The target is a DUF985 domain-containing protein from Candidatus Amesbacteria.

Target sequence: MGVERGSSPLESFEWEGQVEPVSYVTTENVAPGVRCEVYTFVNDPTTKDLGIIFVEPGHATPRQRVLQGEVTYEGYISGEGVKLEIVRKDGSMVTLLAQSGLAVAVMVGDIMQWRAGANSPLKAFEVCFPPYAEGRYETVE

Starting binder sequence: MELALLLSSGDVAVYKSDNILIAYVRPPDGDPLPAIAFKASSIEFESIDGNTFYIKVNDKRFEIEVEPVDDNHVEVEIKQL

Folding the sequences together gives this model.
Amino acid sequence: MGVERGSSPLESFEWEGQVEPVSYVTTENVAPGVRCEVYTFVNDPTTKDLGIIFVEPGHATPRQRVLQGEVTYEGYISGEGVKLEIVRKDGSMVTLLAQSGLAVAVMVGDIMQWRAGANSPLKAFEVCFPPYAEGRYETVE
Amino acid sequence: MELALLLSSGDVAVYKSDNILIAYVRPPDGDPLPAIAFKASSIEFESIDGNTFYIKVNDKRFEIEVEPVDDNHVEVEIKQL
């Protein structure tokens, strides 16, 4: 039996119905209780990348505005009581109570924040088009 | 790319173009707000009933419930069927 879990470096990731090979790059400590494992798509490394986001119970990612890129996709992997908040450029807000890995588009100018439930860790994925580069996000208060 | 209205029901209108599907919520006295957008290589709109619509993505079915909380805030719940 093979082990394919978020706590081990992934060797593949299913994106849009296709299982693609991925290669672990690094783990970033984003904020207290928040870390992100960074991956490349081995056969498509310049088009998109993958991040696996881990949030400890009762914690949340920083609020981050997307400053660049074509689009960022966010999706749920696991966790109870999980929320994704998106504030659009016009000030309107969308709160997603996600229970599936269906990817949601986050546009340039949007502010996003993942929040874990009080008693359950959150695991989410992020696919950036094009791959993440320094300056893609700014933390907002 | 041009978005075409597929169907509307209750406060929700669903638009689609190619592999992008967007749901808007219309507040009583305001402009429509974008509630949520999906993109996948295979998205099929199935139906809408009230503020709930159904889609199929890569042979998986999803129920999307859209609830306006106030005039500037929408809650969306996604459940895999």

All structures and binding outcomes described here are model predictions, not measurements.

The first candidate carries p.Glu75Asp + p.Val76Ile in the binder's eighth strand. Glu75 grazes the target's Thr95, while Val76 pairs its backbone with target Thr95 and Leu97 and rests against Leu96. Predicted binding is unchanged, and the starting design remains the parent sequence. Ile76 keeps the pairing and trades Leu96 for target Val94, and Asp75 stays peripheral. Backbone hydrogen bonds can survive a change of side chain, which probably explains the tolerance.

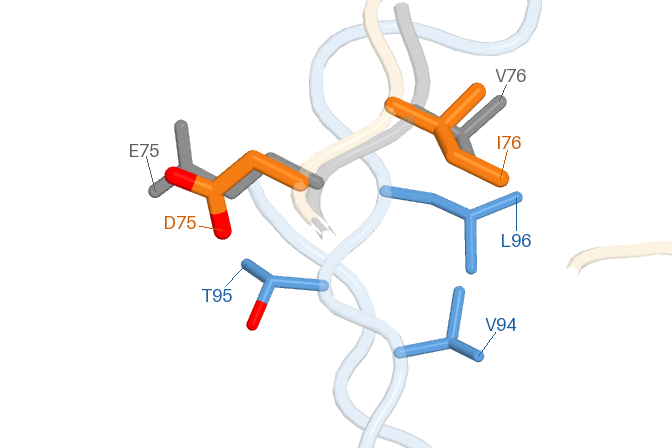
Binder mutations p.Glu75Asp + p.Val76Ile beside target Val94, Thr95 and Leu96, with old side chains gray, new ones orange and target residues blue. Here and below, any dashes link polar atoms that lie close in one sampled model; the text goes by what most predictions agree on, which may be fewer bonds.

In p.Asn58His + p.Glu75Met, the binder's loop residue Asn58 starts at the fringe of target Glu16 and Gly17, and Glu75 at that of Thr95. The pair is predicted to be tolerated, without gain, and is not kept. His58 meets both target loop residues and hydrogen-bonds to the Glu16 backbone, while Met75 lies against target Thr95 and Leu97. These added contacts may be too exposed to matter.

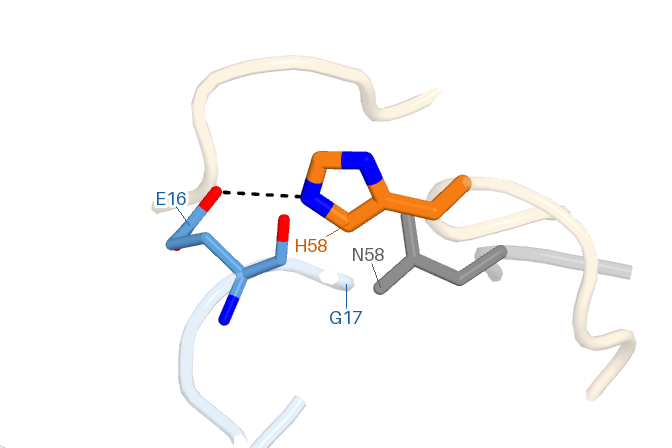
Mutation p.Asn58His near target Glu16 and Gly17.

The mutation p.Lys39Ala shortens a residue in the binder's fourth strand that leans on target Tyr73. The model finds binding about as likely as before, so the parent sequence stands. Alanine still reaches Tyr73, suggesting that this contact needs neither lysine's length nor its charge.

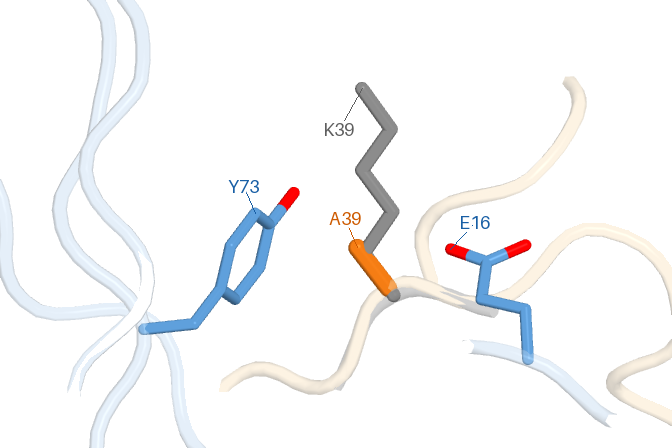
Mutation p.Lys39Ala with target Glu16 and Tyr73.

Also in the fourth strand, p.Pro34Trp + p.Ile36Thr replaces a proline that skims target Arg88, Asp90 and Val94, and an isoleucine seated on target Leu96 and Val104. This candidate is predicted to bind worse and is dropped. Trp34 finds no firm contact, Thr36 only brushes Val104, and binder Leu33 and Ile78 lose target Ser92 and Leu96, respectively. A polar threonine may suit this hydrophobic patch poorly, although the bulky tryptophan could equally be responsible.

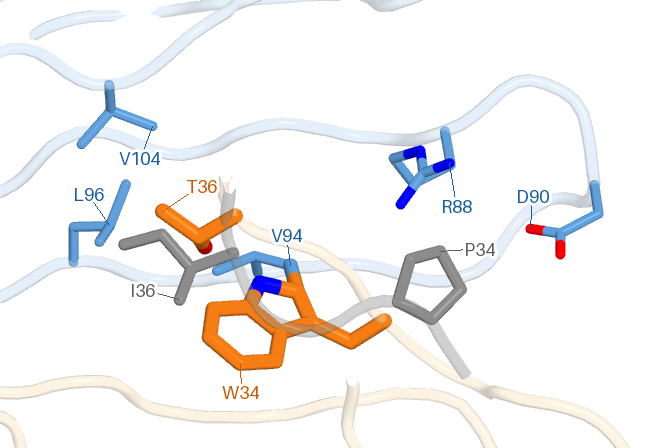
Mutations p.Pro34Trp + p.Ile36Thr among target Arg88, Asp90, Val94, Leu96 and Val104.

Next, p.Glu77Ala + p.Ile78Leu alters the end of the eighth strand, where Glu77 touches target Leu97 and Ile78 sits against target Leu96 and Leu102. The combination is predicted to be advantageous and becomes the parent sequence. Ala77 retains the Leu97 contact. Leu78 lies against target Ser100 and Leu102 and forms backbone hydrogen bonds with Leu97 and Gln99, while binder Phe62 gains target Met1. The longer strand pairing is a plausible cause, though neither mutation is tested alone.

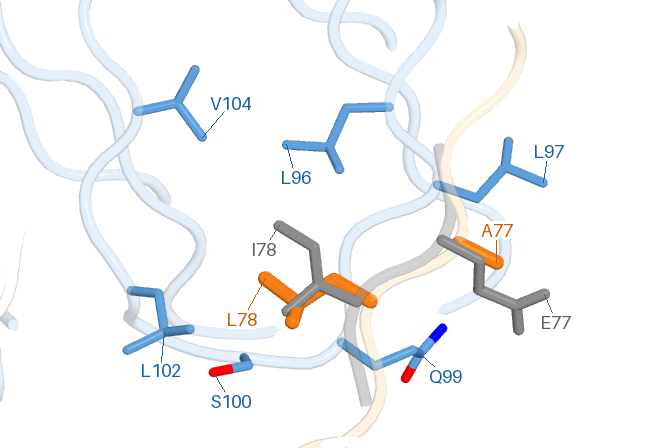
Mutations p.Glu77Ala + p.Ile78Leu with target Leu96, Leu97, Gln99, Ser100, Leu102 and Val104.

The following candidate is p.Ile36Val + p.Asn72His. Ile36 now covers target Val94, Leu96 and Val104. Asn72, in the loop before the eighth strand, hydrogen-bonds to the target's Gly91 backbone, touches Ser92 and pairs with Met93. By the model, this candidate is less likely to bind, and it is set aside. Val36 reaches only Val104, and His72 keeps only the Met93 pairing. Either the reduced hydrophobic cover or the lost loop contacts could account for the decline.

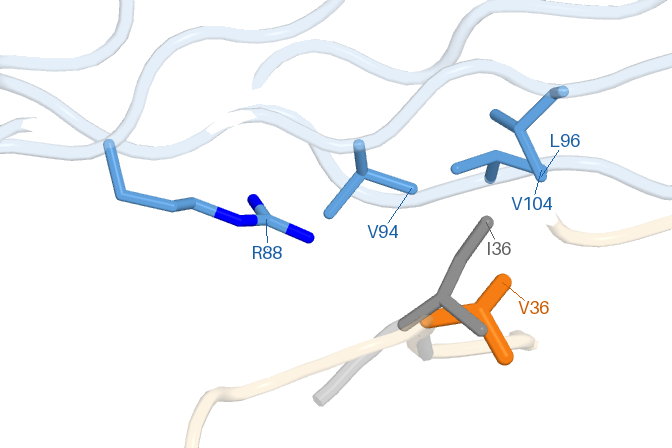
Mutation p.Ile36Val near target Arg88, Val94, Leu96 and Val104.

With p.Ala37Asn + p.Leu78Gly, both changes fall on binder residues that pair with the target backbone, Ala37 at Ala105 and Leu78 at Leu97 and Gln99. The result is predicted to be severely damaging, and the parent sequence is retained. Asn37 preserves its pairing and adds contact with Ala105, whereas Gly78 loses both its pairing and the hold on Leu102. Glycine is flexible and has no side chain to bury, making it the likelier, though unproven, cause.

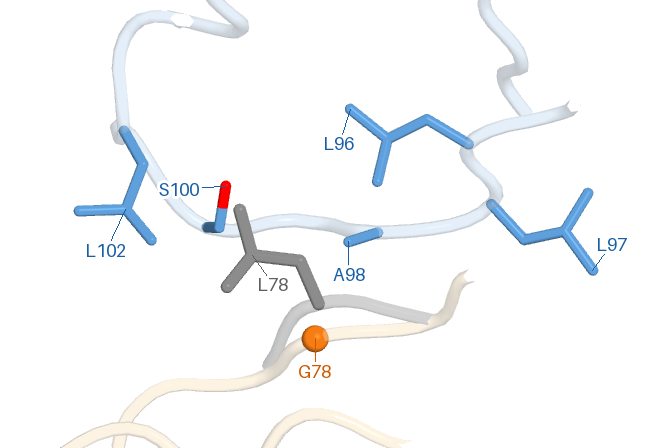
Mutation p.Leu78Gly beside target Leu96, Leu97, Ala98, Ser100 and Leu102.

In p.Ile36Phe + p.Ser41Lys, the isoleucine over target Val94, Leu96 and Val104 changes along with a binder loop serine that hydrogen-bonds to target Glu16. The candidate is predicted to bind worse and goes no further. Phe36 leaves the hydrophobic patch and merely grazes target Arg88, and binder Phe38 loses Val104. Lys41 touches Glu16 without hydrogen bonds or a salt bridge. The ring may be too large for its site, but the two effects cannot be separated.

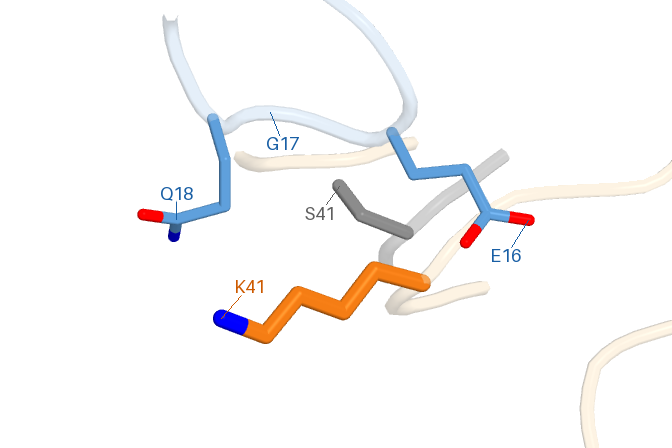
Mutation p.Ser41Lys near target Glu16, Gly17 and Gln18.

The pair p.Ala37Lys + p.Leu78Ile returns to the alanine paired with target Ala105 and the leucine paired with target Leu97 and Gln99. Binding becomes less likely, by the model, so neither mutation is adopted. Lys37 stays paired, but binder Lys39 loses its contact with target Glu16 and its backbone bonds to Met1 and Ala103. Ile78 meets target Leu96 and Leu102 without the pairing, as in the starting design. Leucine's shape thus appears better suited to this strand end, although Lys37 may share the blame.

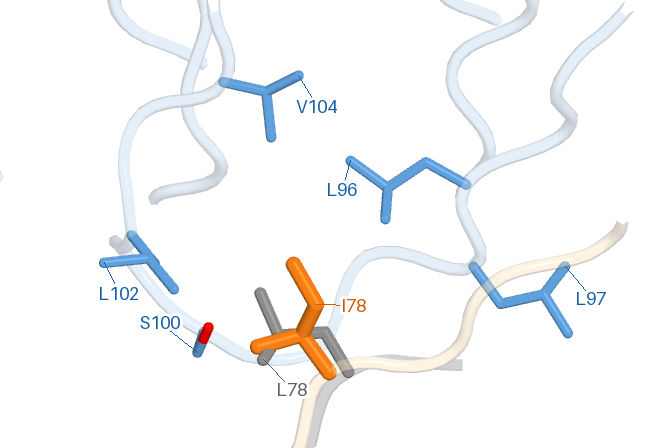
Mutation p.Leu78Ile with target Leu96, Leu97, Ser100, Leu102 and Val104.

The mutation p.Ile20Phe lies in the binder's third strand, where isoleucine makes no steady contact with the target. This candidate is predicted to bind far better and becomes the parent sequence. Phe20 settles against target Val71, Ala105 and Met107. The ring probably buries a hydrophobic surface beyond isoleucine's reach, outweighing the hydrogen bonds lost between binder Ser41 and target Glu16 and between binder Lys39 and target Met1.

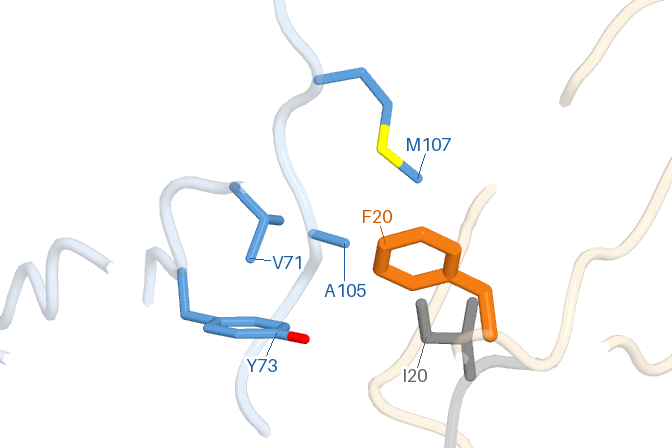
Mutation p.Ile20Phe facing target Val71, Tyr73, Ala105 and Met107, with the old binder laid onto the new pose.

Aromatic residues also feature in p.Asn72Phe + p.Val74Tyr. Asn72 engages the target from Gly91 to Met93, and Val74 pairs with target Met93 and Thr95. The pair is predicted to be damaging and is discarded. Both positions keep their backbone pairing, but Phe72 gives up the Gly91 hydrogen bond and the Ser92 contact. As with histidine, a ring may fit this target loop poorly, though Tyr74 could also contribute.

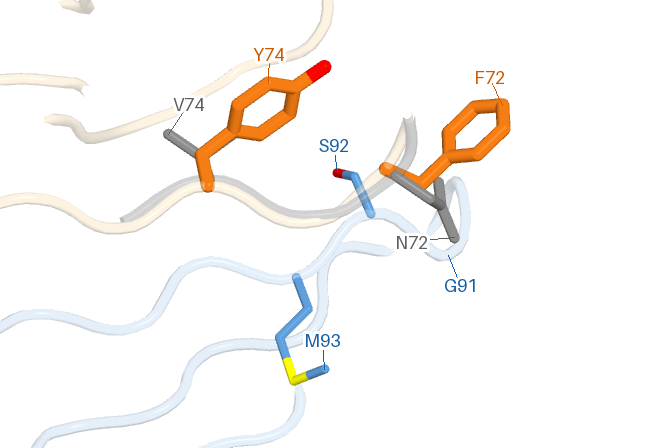
Mutations p.Asn72Phe + p.Val74Tyr beside target Gly91, Ser92 and Met93.

In p.Pro34Asn, the binder proline being replaced now rests against target Arg88. The model makes this candidate more likely to bind, and it takes over as the parent sequence. Asn34 keeps the contact and hydrogen-bonds to Arg88 through both backbone and side chain. Its amide oxygen is a natural acceptor for arginine, something the side chains of proline and tryptophan lack, which probably explains the gain.

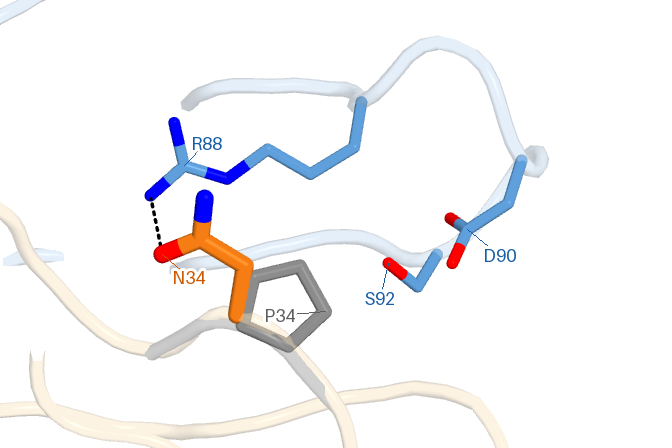
Mutation p.Pro34Asn with target Arg88, Asp90 and Ser92.

The mutation p.Asn72Lys revisits the binder residue that hydrogen-bonds to target Gly91 and touches Ser92. It is predicted to be tolerated, leaving the parent sequence in place. Lys72 keeps the Ser92 contact and Met93 pairing, and bonds to the backbone of target Asp90 instead of Gly91. A flexible hydrogen-bond donor can apparently stand in for asparagine here.

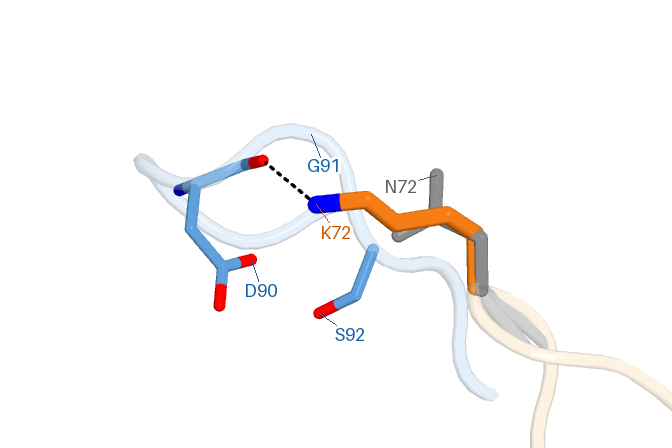
Mutation p.Asn72Lys near target Asp90, Gly91 and Ser92.

Tested alone, p.Ile36Val trims a binder side chain whose only firm partner is now target Val104. Predicted binding holds level, and the mutation is not carried forward. Valine keeps that contact, and binder Phe38 also reaches Val104. This points toward His72 as the liability in the earlier pair, but only tentatively, since Ile36 covered more of the target in that parent sequence.

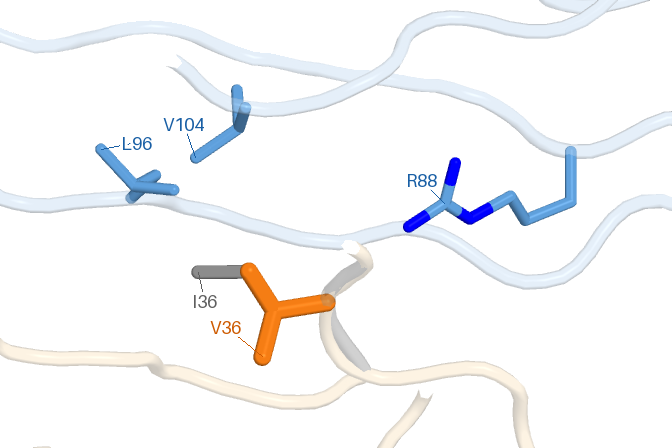
Mutation p.Ile36Val with target Arg88, Leu96 and Val104.

With p.Asn34Gly, the binder gives up the side chain that hydrogen-bonds to target Arg88. The candidate is predicted to bind worse, so Asn34 stays. Gly34 only skims target Ser92, Met93 and Val94, although the backbone of binder Ala35 picks up a bond to Arg88. That substitute seems insufficient, supporting a specific role for the asparagine.

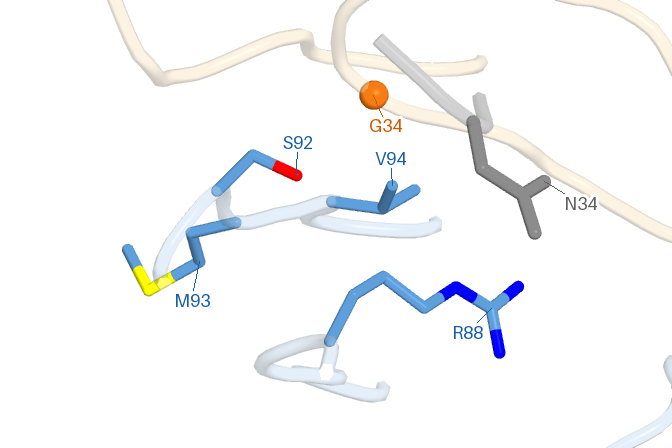
Mutation p.Asn34Gly near target Arg88, Ser92, Met93 and Val94.

The mutation p.Phe38Ala removes a ring in the binder's fourth strand that rests on target Leu102. It is predicted to be highly damaging and is rejected. Ala38 still touches Leu102, but binder Asn34 loses its side-chain bond to target Arg88, Ser42 loses Glu16, and Val57 loses Met1. These scattered losses suggest that the ring fills space and steadies the wider interface.

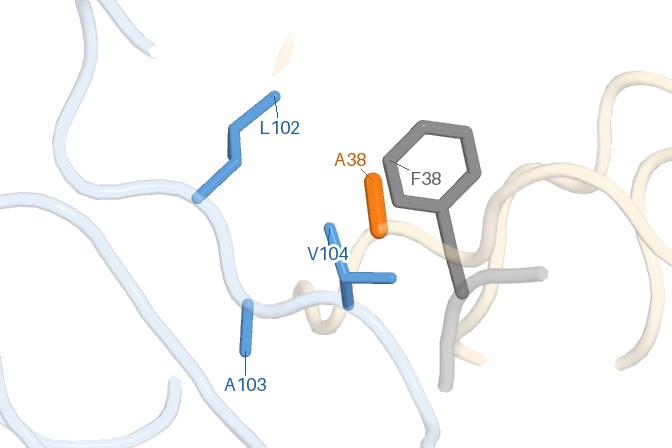
Mutation p.Phe38Ala beside target Leu102, Ala103 and Val104.

The best design overall carries p.Ile20Phe + p.Pro34Asn + p.Glu77Ala + p.Ile78Leu. It is predicted to bind far better than the starting design, with a confidently modelled interface.

Final binder sequence: MELALLLSSGDVAVYKSDNFLIAYVRPPDGDPLNAIAFKASSIEFESIDGNTFYIKVNDKRFEIEVEPVDDNHVEVALKQL

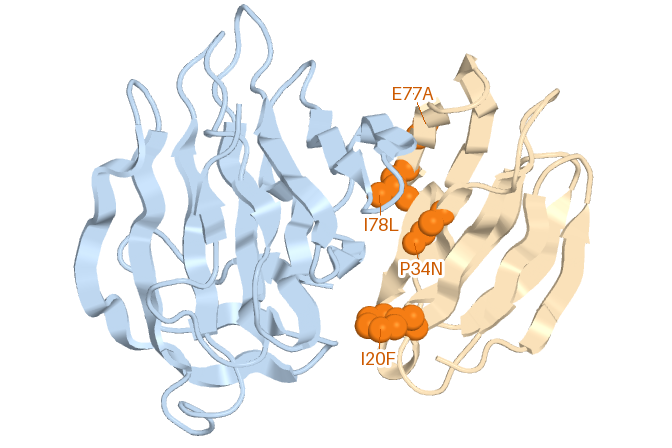
The final complex, with the target pale blue, the binder pale orange and side chains that differ from the start as orange spheres.

The predictions favor a binder that pairs with the target's strands, using binder residues 72, 74, 76 and 78 along Met93 to Leu97, and residue 37 opposite Ala105. Hydrophobic side chains surround this pairing: phenylalanine at binder position 20 for target Val71, Tyr73, Ala105 and Met107, phenylalanine at 38 and probably leucine at 78 for target Leu102, and isoleucine or valine at 36 for target Val104. At the polar edge, the model prefers asparagine at 34 for target Arg88, and accepts asparagine or lysine at 72 for the loop around Gly91. Binder positions 39, 58 and 75 appear permissive in the starting design.

The clearest changes to avoid, by the model, are alanine at 38 and glycine at 34. Glycine at 78, rings at 72, and threonine or phenylalanine at 36 also look unfavorable, though each is seen only alongside another mutation.